Mutating a nanobody against a Pseudoalteromonas DUF3630 protein

The starting design is a 121-residue nanobody that sits across strands and loops of its target, a DUF3630 domain-containing protein from Pseudoalteromonas. All structures and binding effects described here come from computation, not measurement.

The target sequence, possibly one domain of the protein: MKFNHIYQDVIVNEVKLKRAGSEFQVFVTFQTQSETLHVVLNGVREIDNISDLLEAKQLWLEYSESDQAEYGKFTLGISHESYTEICFDSLG

The starting binder: QVQLVESGGGMVQPGGSLRLSCAASGFILYDSSMHWVRRAPGKGPEWVSTILRDVDATSYADSVEGRFTISRDNAKNTLYLQMNSLKPEDTALYYCAKRDDDTGRPGLAYWGQGTQVTVSS

The two are predicted to dock like this:
């Protein structure tokens, strides 16, 4: 999955959660017009908005180089009718 | 110190246009993903549009797609929202907002005071 790129017109086929201690792994399978992508988000601490993934129309990845990123340096942006986000520590 | 100041709101008839501005200070606008959010009377915040840091990639809510355009002028450190074909349901207080890029805390940490857009005949 490319950084600083908006995947348009996506279809999210599957979202799977696994608990890993006090954190979660989130497994996402989604299709674009040209390919199917499998992404693993490690170190997810807040899962309230996971259901928004299943309805996503657009997805994008951002990375912060901040040394003080206590919620993880990675953000998955999710939009359809609304914007939400999932913050995490690393990609699988 | 991060500051965001919106301007350009006003009253307009349906079908009209407005251009909102968000003057940013305390950070380099191009280095941060920026968002427009609106709050209609008696409702919670509604996301409108996003422009990603470091690129010109943009995203829009379905309700404004094809009518609104987010952009920025990096030399002026200013974010814009061009609003065309305005409808009464676009009536809201419009904010520009950003995440706390230093901590990565979820959510939009920095907001302006908002600029009012009123669309009525």
């Amino acid at each position: 999955m490319k950084f600083n790129h908006i995947y348009q017109d996506v279809i999210v086929n599957e979202v799977k959660l696994k608990r890993a201690g006090s954190e979660f792994q989130v497994f996402v399978t989604f299709q674009t017009q040209s390919e199917t992508l499998h992404v693993v988000l490690n170190g997810v601490r807040e899962i309230d908005n996971i259901s928004d993934l299943l309805e996503a129309k657009q997805l994008w990845l951002e990375y912060s180089e901040s040394d003080q990123a206590e919620y993880g340096k990675f953000t998955l942006g999710i939009s359809h009718e609304s914007y939400t986000e999932i913050c995490f520590d690393s990609l699988g | 110190q991060v500051q965001l100041v919106e301007s350009g709101g006003g009253m307009v008839q349906p079908g009209g246009s407005l251009r909102l501005s968000c003057a940013a200070s305390g950070f380099i606008l191009y280095d941060s993903s920026m968002h427009w959010v609106r709050r209609a009377p008696g409702k919670g915040p509604e996301w409108v549009s996003t422009i990603l840091r470091d690129v010109d990639a943009t995203s829009y809510a379905d309700s404004v797609e094809g009518r609104f355009t987010i952009s920025r002028d990096n030399a002026k450190n200013t974010l814009y929202l061009q609003m065309n074909s305005l409808k009464p349901e676009d009536t809201a207080l419009y904010y520009c907002a950003k995440r706390d890029d230093d901590t990565g805390r979820p959510g939009l940490a920095y907001w302006g005071q908002g600029t009012q857009v009123t669309v009525s005949s």

Numbering runs sequentially along each chain, without an antibody scheme. The binder's CDR1 loop reaches target Glu62 and Tyr83, while CDR2 lies against target Asn4, Ile6 and Trp60. CDR3 follows the target loop from Ser64 to Tyr71 and meets target Glu85. Each mutant alters the best binder so far, called the working design.

Q: Binder Ser33 in CDR1 hydrogen-bonds to target Glu62. What does Ser33→Asn do?

A: It is predicted to weaken binding sharply. No reliable bound structure emerges, so there are no new contacts to inspect. The longer amide may not fit where a small hydroxyl does.

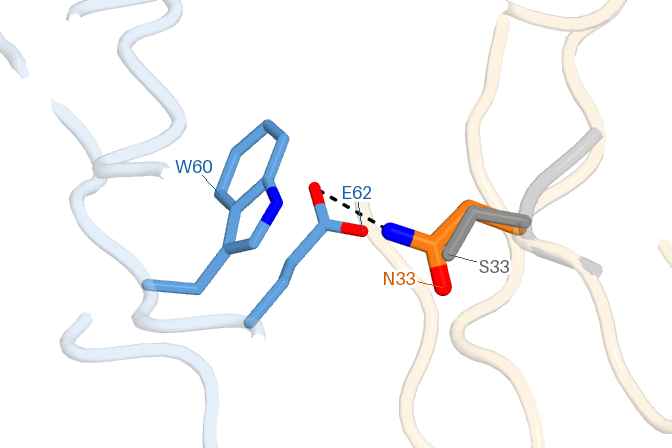
Ser33→Asn, with the old side chain gray, the new one orange, and target Trp60 and Glu62 blue. Here and below, any dashes link polar atoms that lie close in one sampled model; the text counts only contacts that most of the models share.

Q: What about Ser33→Tyr/Arg99→Gln/Arg105→Phe? Besides the serine's bond to target Glu62, this involves CDR3, where Arg99 bonds to target Thr75 and forms a salt bridge with Glu85, and Arg105 rests on target Tyr71.

A: The combination is predicted to be very harmful, and the binder cannot be placed with confidence. Crowding at 33 and lost charge pairing at 99 are plausible causes, but neither is isolated here.

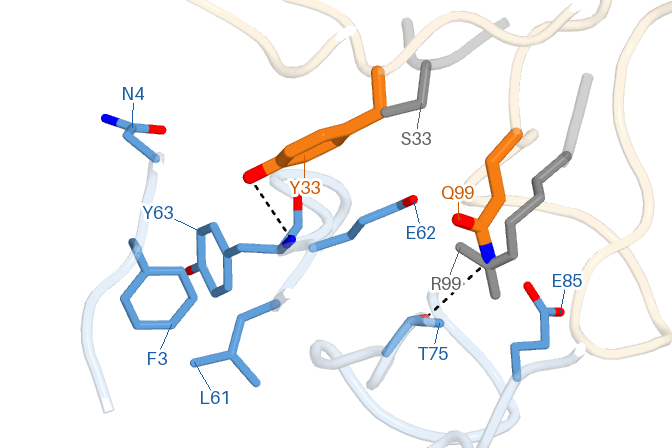
Arg99→Gln and Ser33→Tyr, with target residues including Glu62, Thr75 and Glu85.

Q: In CDR2, Leu52 lies against target Asn4, Ile6 and Trp60. How does Leu52→Val fare?

A: Predicted binding hardly changes. Valine keeps target Ile6 and Trp60 and trades Asn4 for Glu62, while binder Arg53 loses its salt bridge to that glutamate but still touches it. The changes may balance out, and leucine stays.

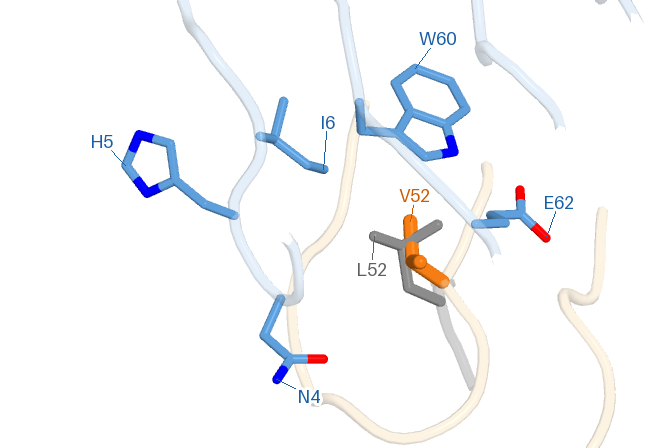
Leu52→Val among target Asn4, Ile6, Trp60 and Glu62.

Q: Binder Arg53 pairs its charge with target Glu62. What happens with Arg53→Lys?

A: The mutation is predicted to be harmless, with no gain to carry forward. Lysine hydrogen-bonds to the backbone of target Tyr63, perhaps compensating for the lost salt bridge.

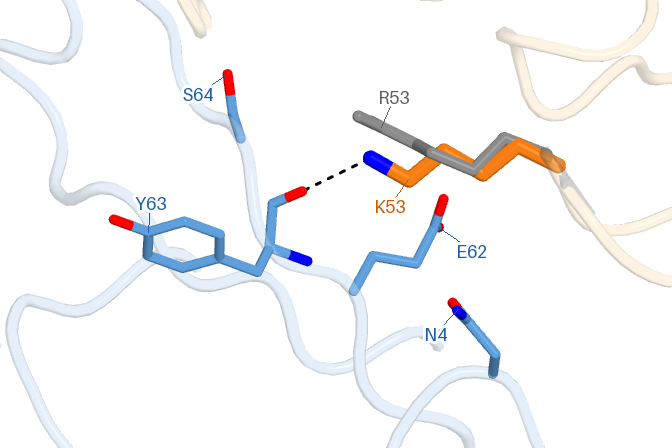
Arg53→Lys beside target Glu62 and Tyr63.

Q: Asp101 in CDR3 bonds through its backbone to target Ser64. Does Asp101→Glu change anything?

A: Binding is expected to stay about the same, so aspartate remains. Glutamate only grazes target Ser64 and Ser66, suggesting that the backbone bond contributes little.

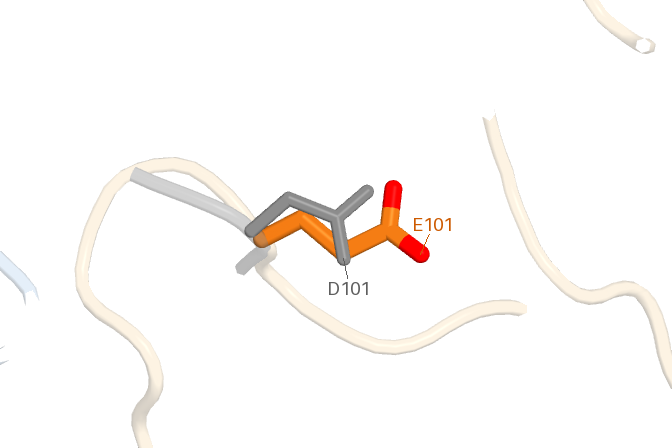
Asp101→Glu, with no target residue near enough to draw.

Q: In CDR2, Arg53 pairs with target Glu62, Asp54 brushes target Asn4, and Val55 rests against that asparagine. What comes of Arg53→Lys/Asp54→Tyr/Val55→Thr?

A: This mutant is predicted to strengthen binding and becomes the working design. Lys53 bonds to the backbone of target Tyr63, and Tyr54 stays peripheral. Thr55, shaped like valine but carrying a hydroxyl, keeps the contact with target Asn4 and adds a hydrogen bond to its backbone. That bond may help, though the gain belongs to the mutations as a set.

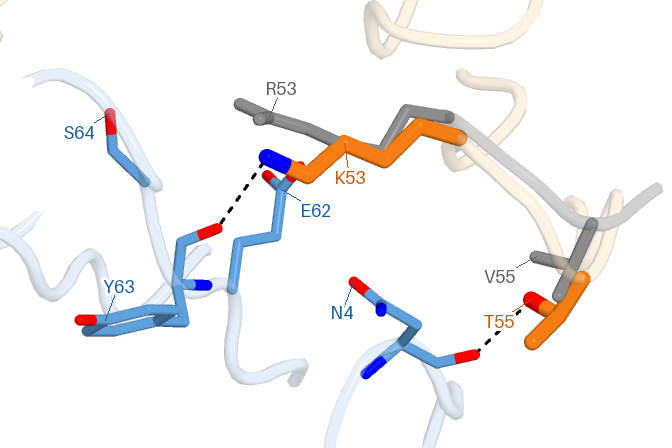
Arg53→Lys and Val55→Thr near target Asn4, Glu62 and Tyr63.

Q: Ser59 in CDR2 now sits against target Ile6 and Gln58. What is the effect of Ser59→Arg?

A: Binding is predicted to weaken greatly, and no dependable complex is obtained. A long, charged side chain probably lacks room here.

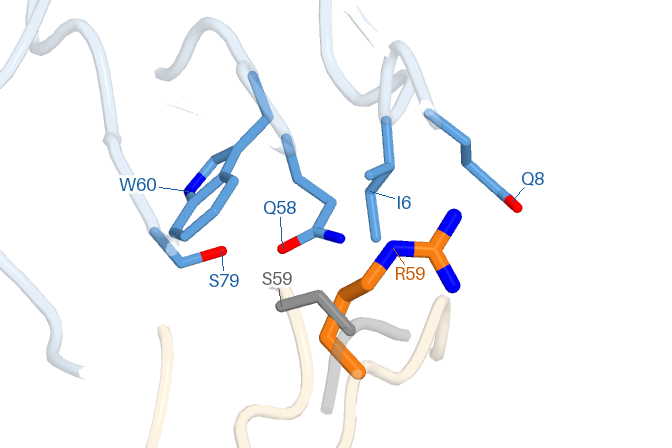
Ser59→Arg with target Ile6, Gln58, Trp60 and Ser79.

Q: How about Leu52→Ile/Ala57→Val/Ser59→Asp? All the original residues touch target Ile6. The leucine also meets target Asn4, His5 and Trp60, and the serine meets target Gln58.

A: Together these are predicted to be very harmful, leaving the binder's placement uncertain. Extra branching or a new charge beside hydrophobic target residues could be responsible, but the effects cannot be separated.

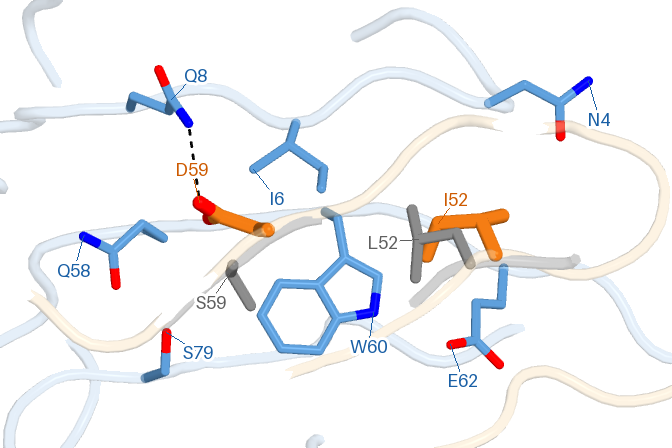
Leu52→Ile and Ser59→Asp near target Ile6, Gln58 and Trp60.

Q: Thr103 in CDR3 bonds backbone to backbone with target Glu70 and Tyr71. What does Thr103→Phe bring?

A: It is predicted to be neutral and is not kept. Phenylalanine leans on target Gln68 and retains the bond to Glu70, though not to Tyr71. A contact made through the backbone probably leaves some freedom in the side chain.

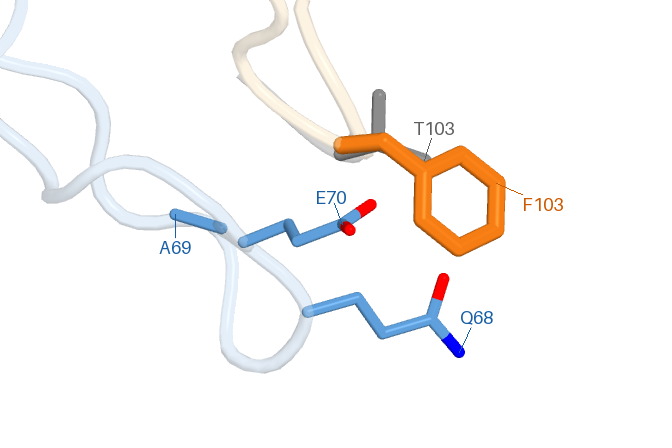
Thr103→Phe alongside target Gln68, Ala69 and Glu70.

Q: Ala57 in CDR2 touches target Ile6. How does Ala57→Asp turn out?

A: The mutation is predicted to be helpful and joins the working design. Aspartate still touches target Ile6, and it adds hydrogen bonds to that residue's backbone and to target His5. Its carboxylate appears to reach polar partners that a methyl group cannot use.

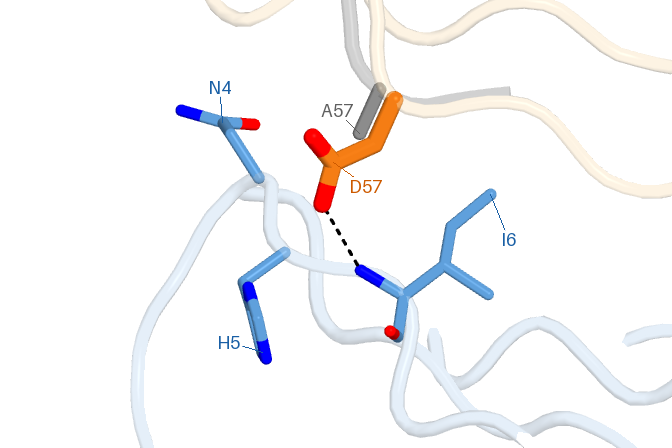
Ala57→Asp next to target Asn4, His5 and Ile6.

Q: Binder Leu52 contacts target Asn4, His5, Ile6 and Trp60. What does Leu52→Val do in this setting?

A: Here it is predicted to strengthen binding, and it is kept. Valine holds target Asn4, Ile6 and Trp60, while binder Ser59 leaves target Ile6 and hydrogen-bonds to target Ser79. The same mutation was neutral earlier, so the smaller side chain seems to help only in the altered CDR2, perhaps by letting the loop settle.

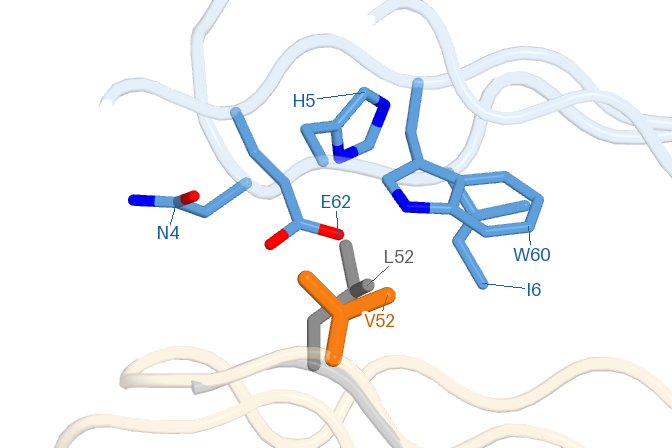
Leu52→Val with target Asn4, His5, Ile6 and Trp60.

Q: Binder Tyr54 only skims target Asn4. Does Tyr54→Leu matter?

A: Little changes in predicted binding, and tyrosine stays. Leucine makes fuller contact with target Asn4, and binder Arg99 now touches target Thr75, but neither seems to add much.

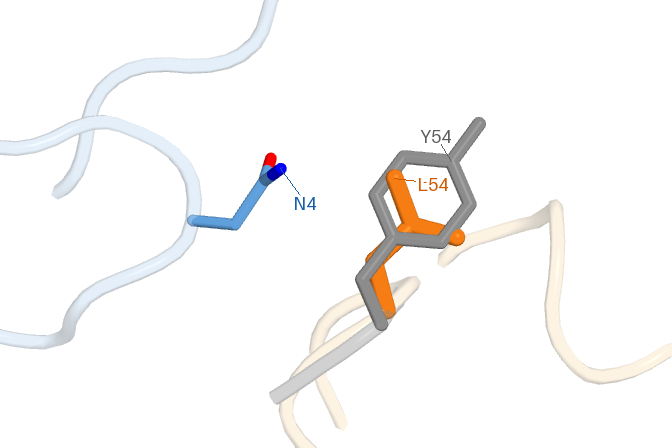
Tyr54→Leu beside target Asn4.

Q: His35 in CDR1 lies against target Tyr83. What follows from His35→Leu?

A: A large loss of binding is predicted. Leucine still touches target Tyr83, while binder Ser59 loses its bond to target Ser79 and binder Arg99 gains contact with target Thr75. Histidine's flat, polar ring may matter, but the contacts do not fully explain the drop.

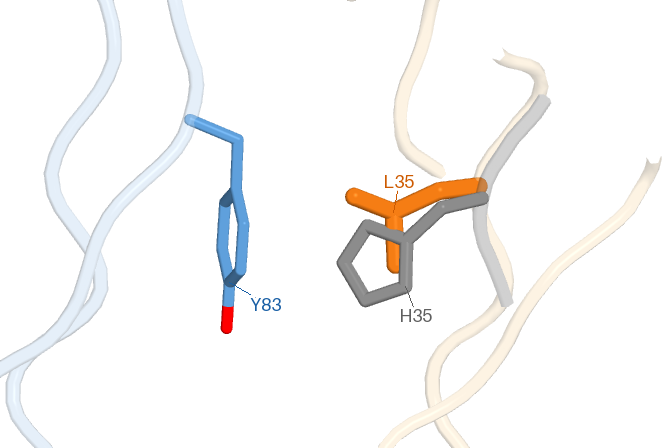
His35→Leu beside target Tyr83.

Q: Binder Asp57 bonds to target His5 and the backbone of Ile6. What happens with Asp57→Ala?

A: Going back is predicted to be very harmful. Alanine touches target Ile6 but cannot make those bonds. Binder Val52 also loses contact with target Asn4, Thr55 its bond to that residue, and Asp101 its bond to target Ser64. The aspartate probably helps position its neighbors.

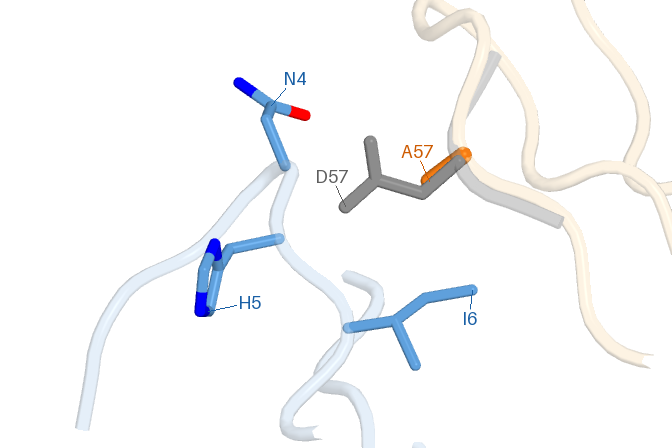
Asp57→Ala near target Asn4, His5 and Ile6.

Q: Arg99 in CDR3 lies along target Glu85 and forms a salt bridge with it. How does Arg99→Phe fare?

A: It is predicted to weaken binding severely. The ring touches target Glu85 and Cys87, and binder Pro106 reaches target Glu46, but the salt bridge disappears, as does the bond from binder Ser59 to target Ser79. Nonpolar contact seems a poor substitute for charge pairing here.

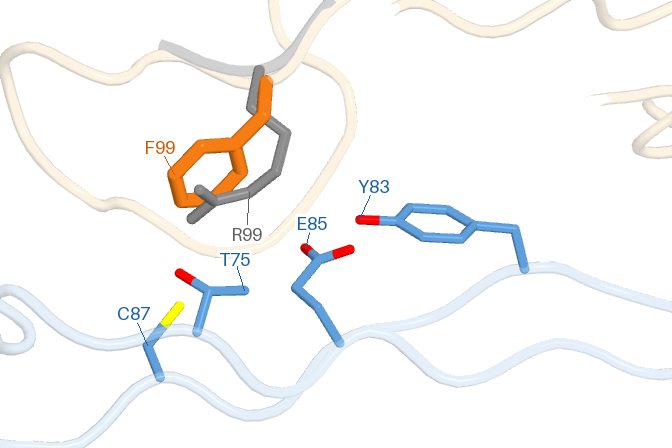
Arg99→Phe among target Thr75, Tyr83, Glu85 and Cys87.

Q: Binder Val52 touches target Asn4, Ile6 and Trp60, while binder Thr55 and Asp57 hydrogen-bond along the target from Asn4 to Ile6. What about Val52→Leu/Thr55→Arg/Asp57→Thr?

A: Predicted binding is much weaker. The new residues still touch this stretch, but their hydrogen bonds are gone. Binder Ser59 also lets go of target Gln58 and Ser79, and framework Glu65 loses its salt bridge to target Lys57. Lost polar contacts are a likely cause, though no single mutation can be blamed.

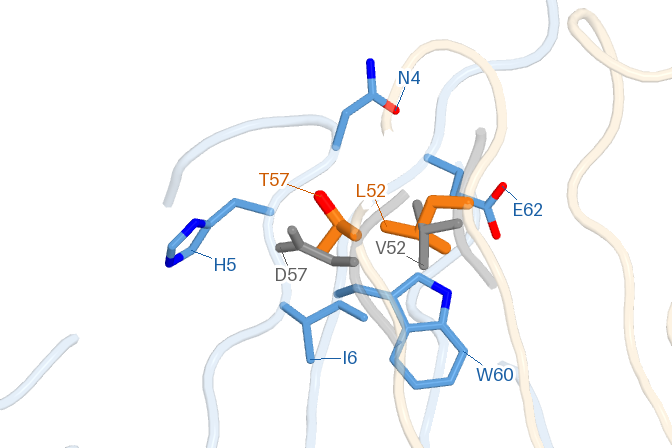
Val52→Leu and Asp57→Thr with target Asn4, His5, Ile6 and Trp60.

Q: With binder Val52 still against target Asn4, Ile6 and Trp60, what does Val52→Met do?

A: It is predicted to be very harmful. Methionine keeps those partners and extends to target Glu62, while binder Ser59 gives up its bond to target Ser79 for contact with Ile6. This reverses the shift seen when valine was adopted, suggesting that a longer side chain displaces the loop.

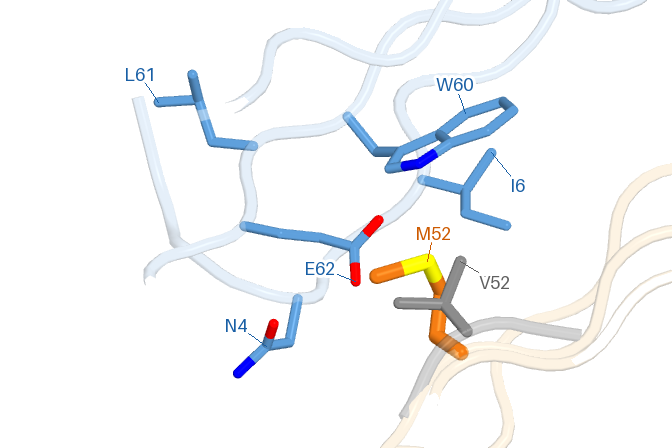
Val52→Met among target Asn4, Ile6, Trp60 and Glu62.

Q: Binder Asp57 bonds to target His5 and Ile6, and the backbones of binder Thr58 and Asp101 bond to target Gln8 and Ser64, respectively. What comes of Asp57→Leu/Thr58→Gln/Asp101→Thr?

A: The mutant is predicted to weaken binding greatly. Leucine covers target Asn4 to Ile6 without hydrogen bonds, the other new residues make only glancing contact, and binder Lys53 loses its bond to target Tyr63. Removing Asp57 may be enough to explain this, given the alanine result, but the other mutations could contribute.

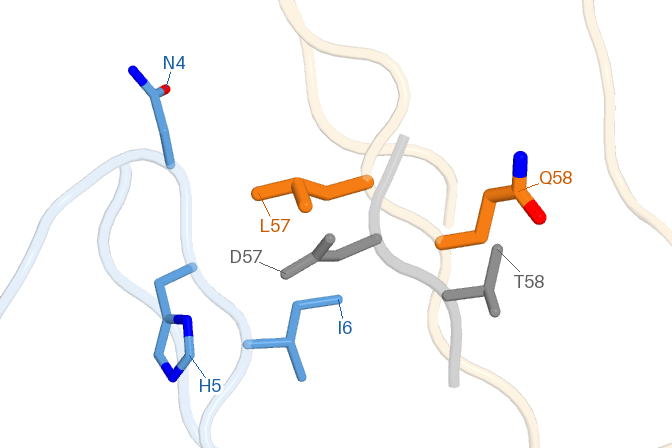
Asp57→Leu and Thr58→Gln near target Asn4, His5 and Ile6.

The best design overall carries Leu52→Val/Arg53→Lys/Asp54→Tyr/Val55→Thr/Ala57→Asp, all in CDR2. It is predicted to bind far better than the starting design, with a confidently modelled interface.

Its sequence: QVQLVESGGGMVQPGGSLRLSCAASGFILYDSSMHWVRRAPGKGPEWVSTIVKYTDDTSYADSVEGRFTISRDNAKNTLYLQMNSLKPEDTALYYCAKRDDDTGRPGLAYWGQGTQVTVSS

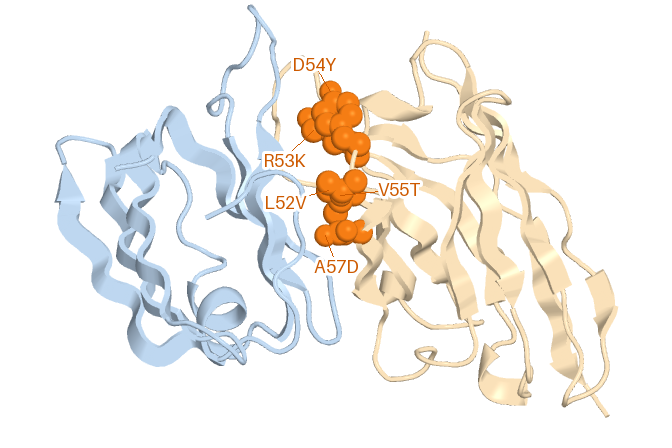
The final complex, with the target pale blue, the binder pale orange, and side chains that differ from the start as orange spheres.

Against this target, the predictions favor a CDR2 that hydrogen-bonds along target Asn4 to Ile6, with aspartate at binder position 57 and probably threonine at 55. In that setting they prefer a compact valine at 52 against target Ile6 and Trp60, and a small serine at 59 near target Ser79. Elsewhere they favor keeping binder Ser33 at target Glu62, His35 on target Tyr83, and a positive Arg99 opposite target Glu85.

Binder positions 53, 54, 101 and 103 look more forgiving, at least for the single mutations tried. The changes to avoid, according to the predictions, are larger side chains at 33 or 59, methionine at 52, leucine at 35, and trading the polar bonds at 57 or 99 for nonpolar contact.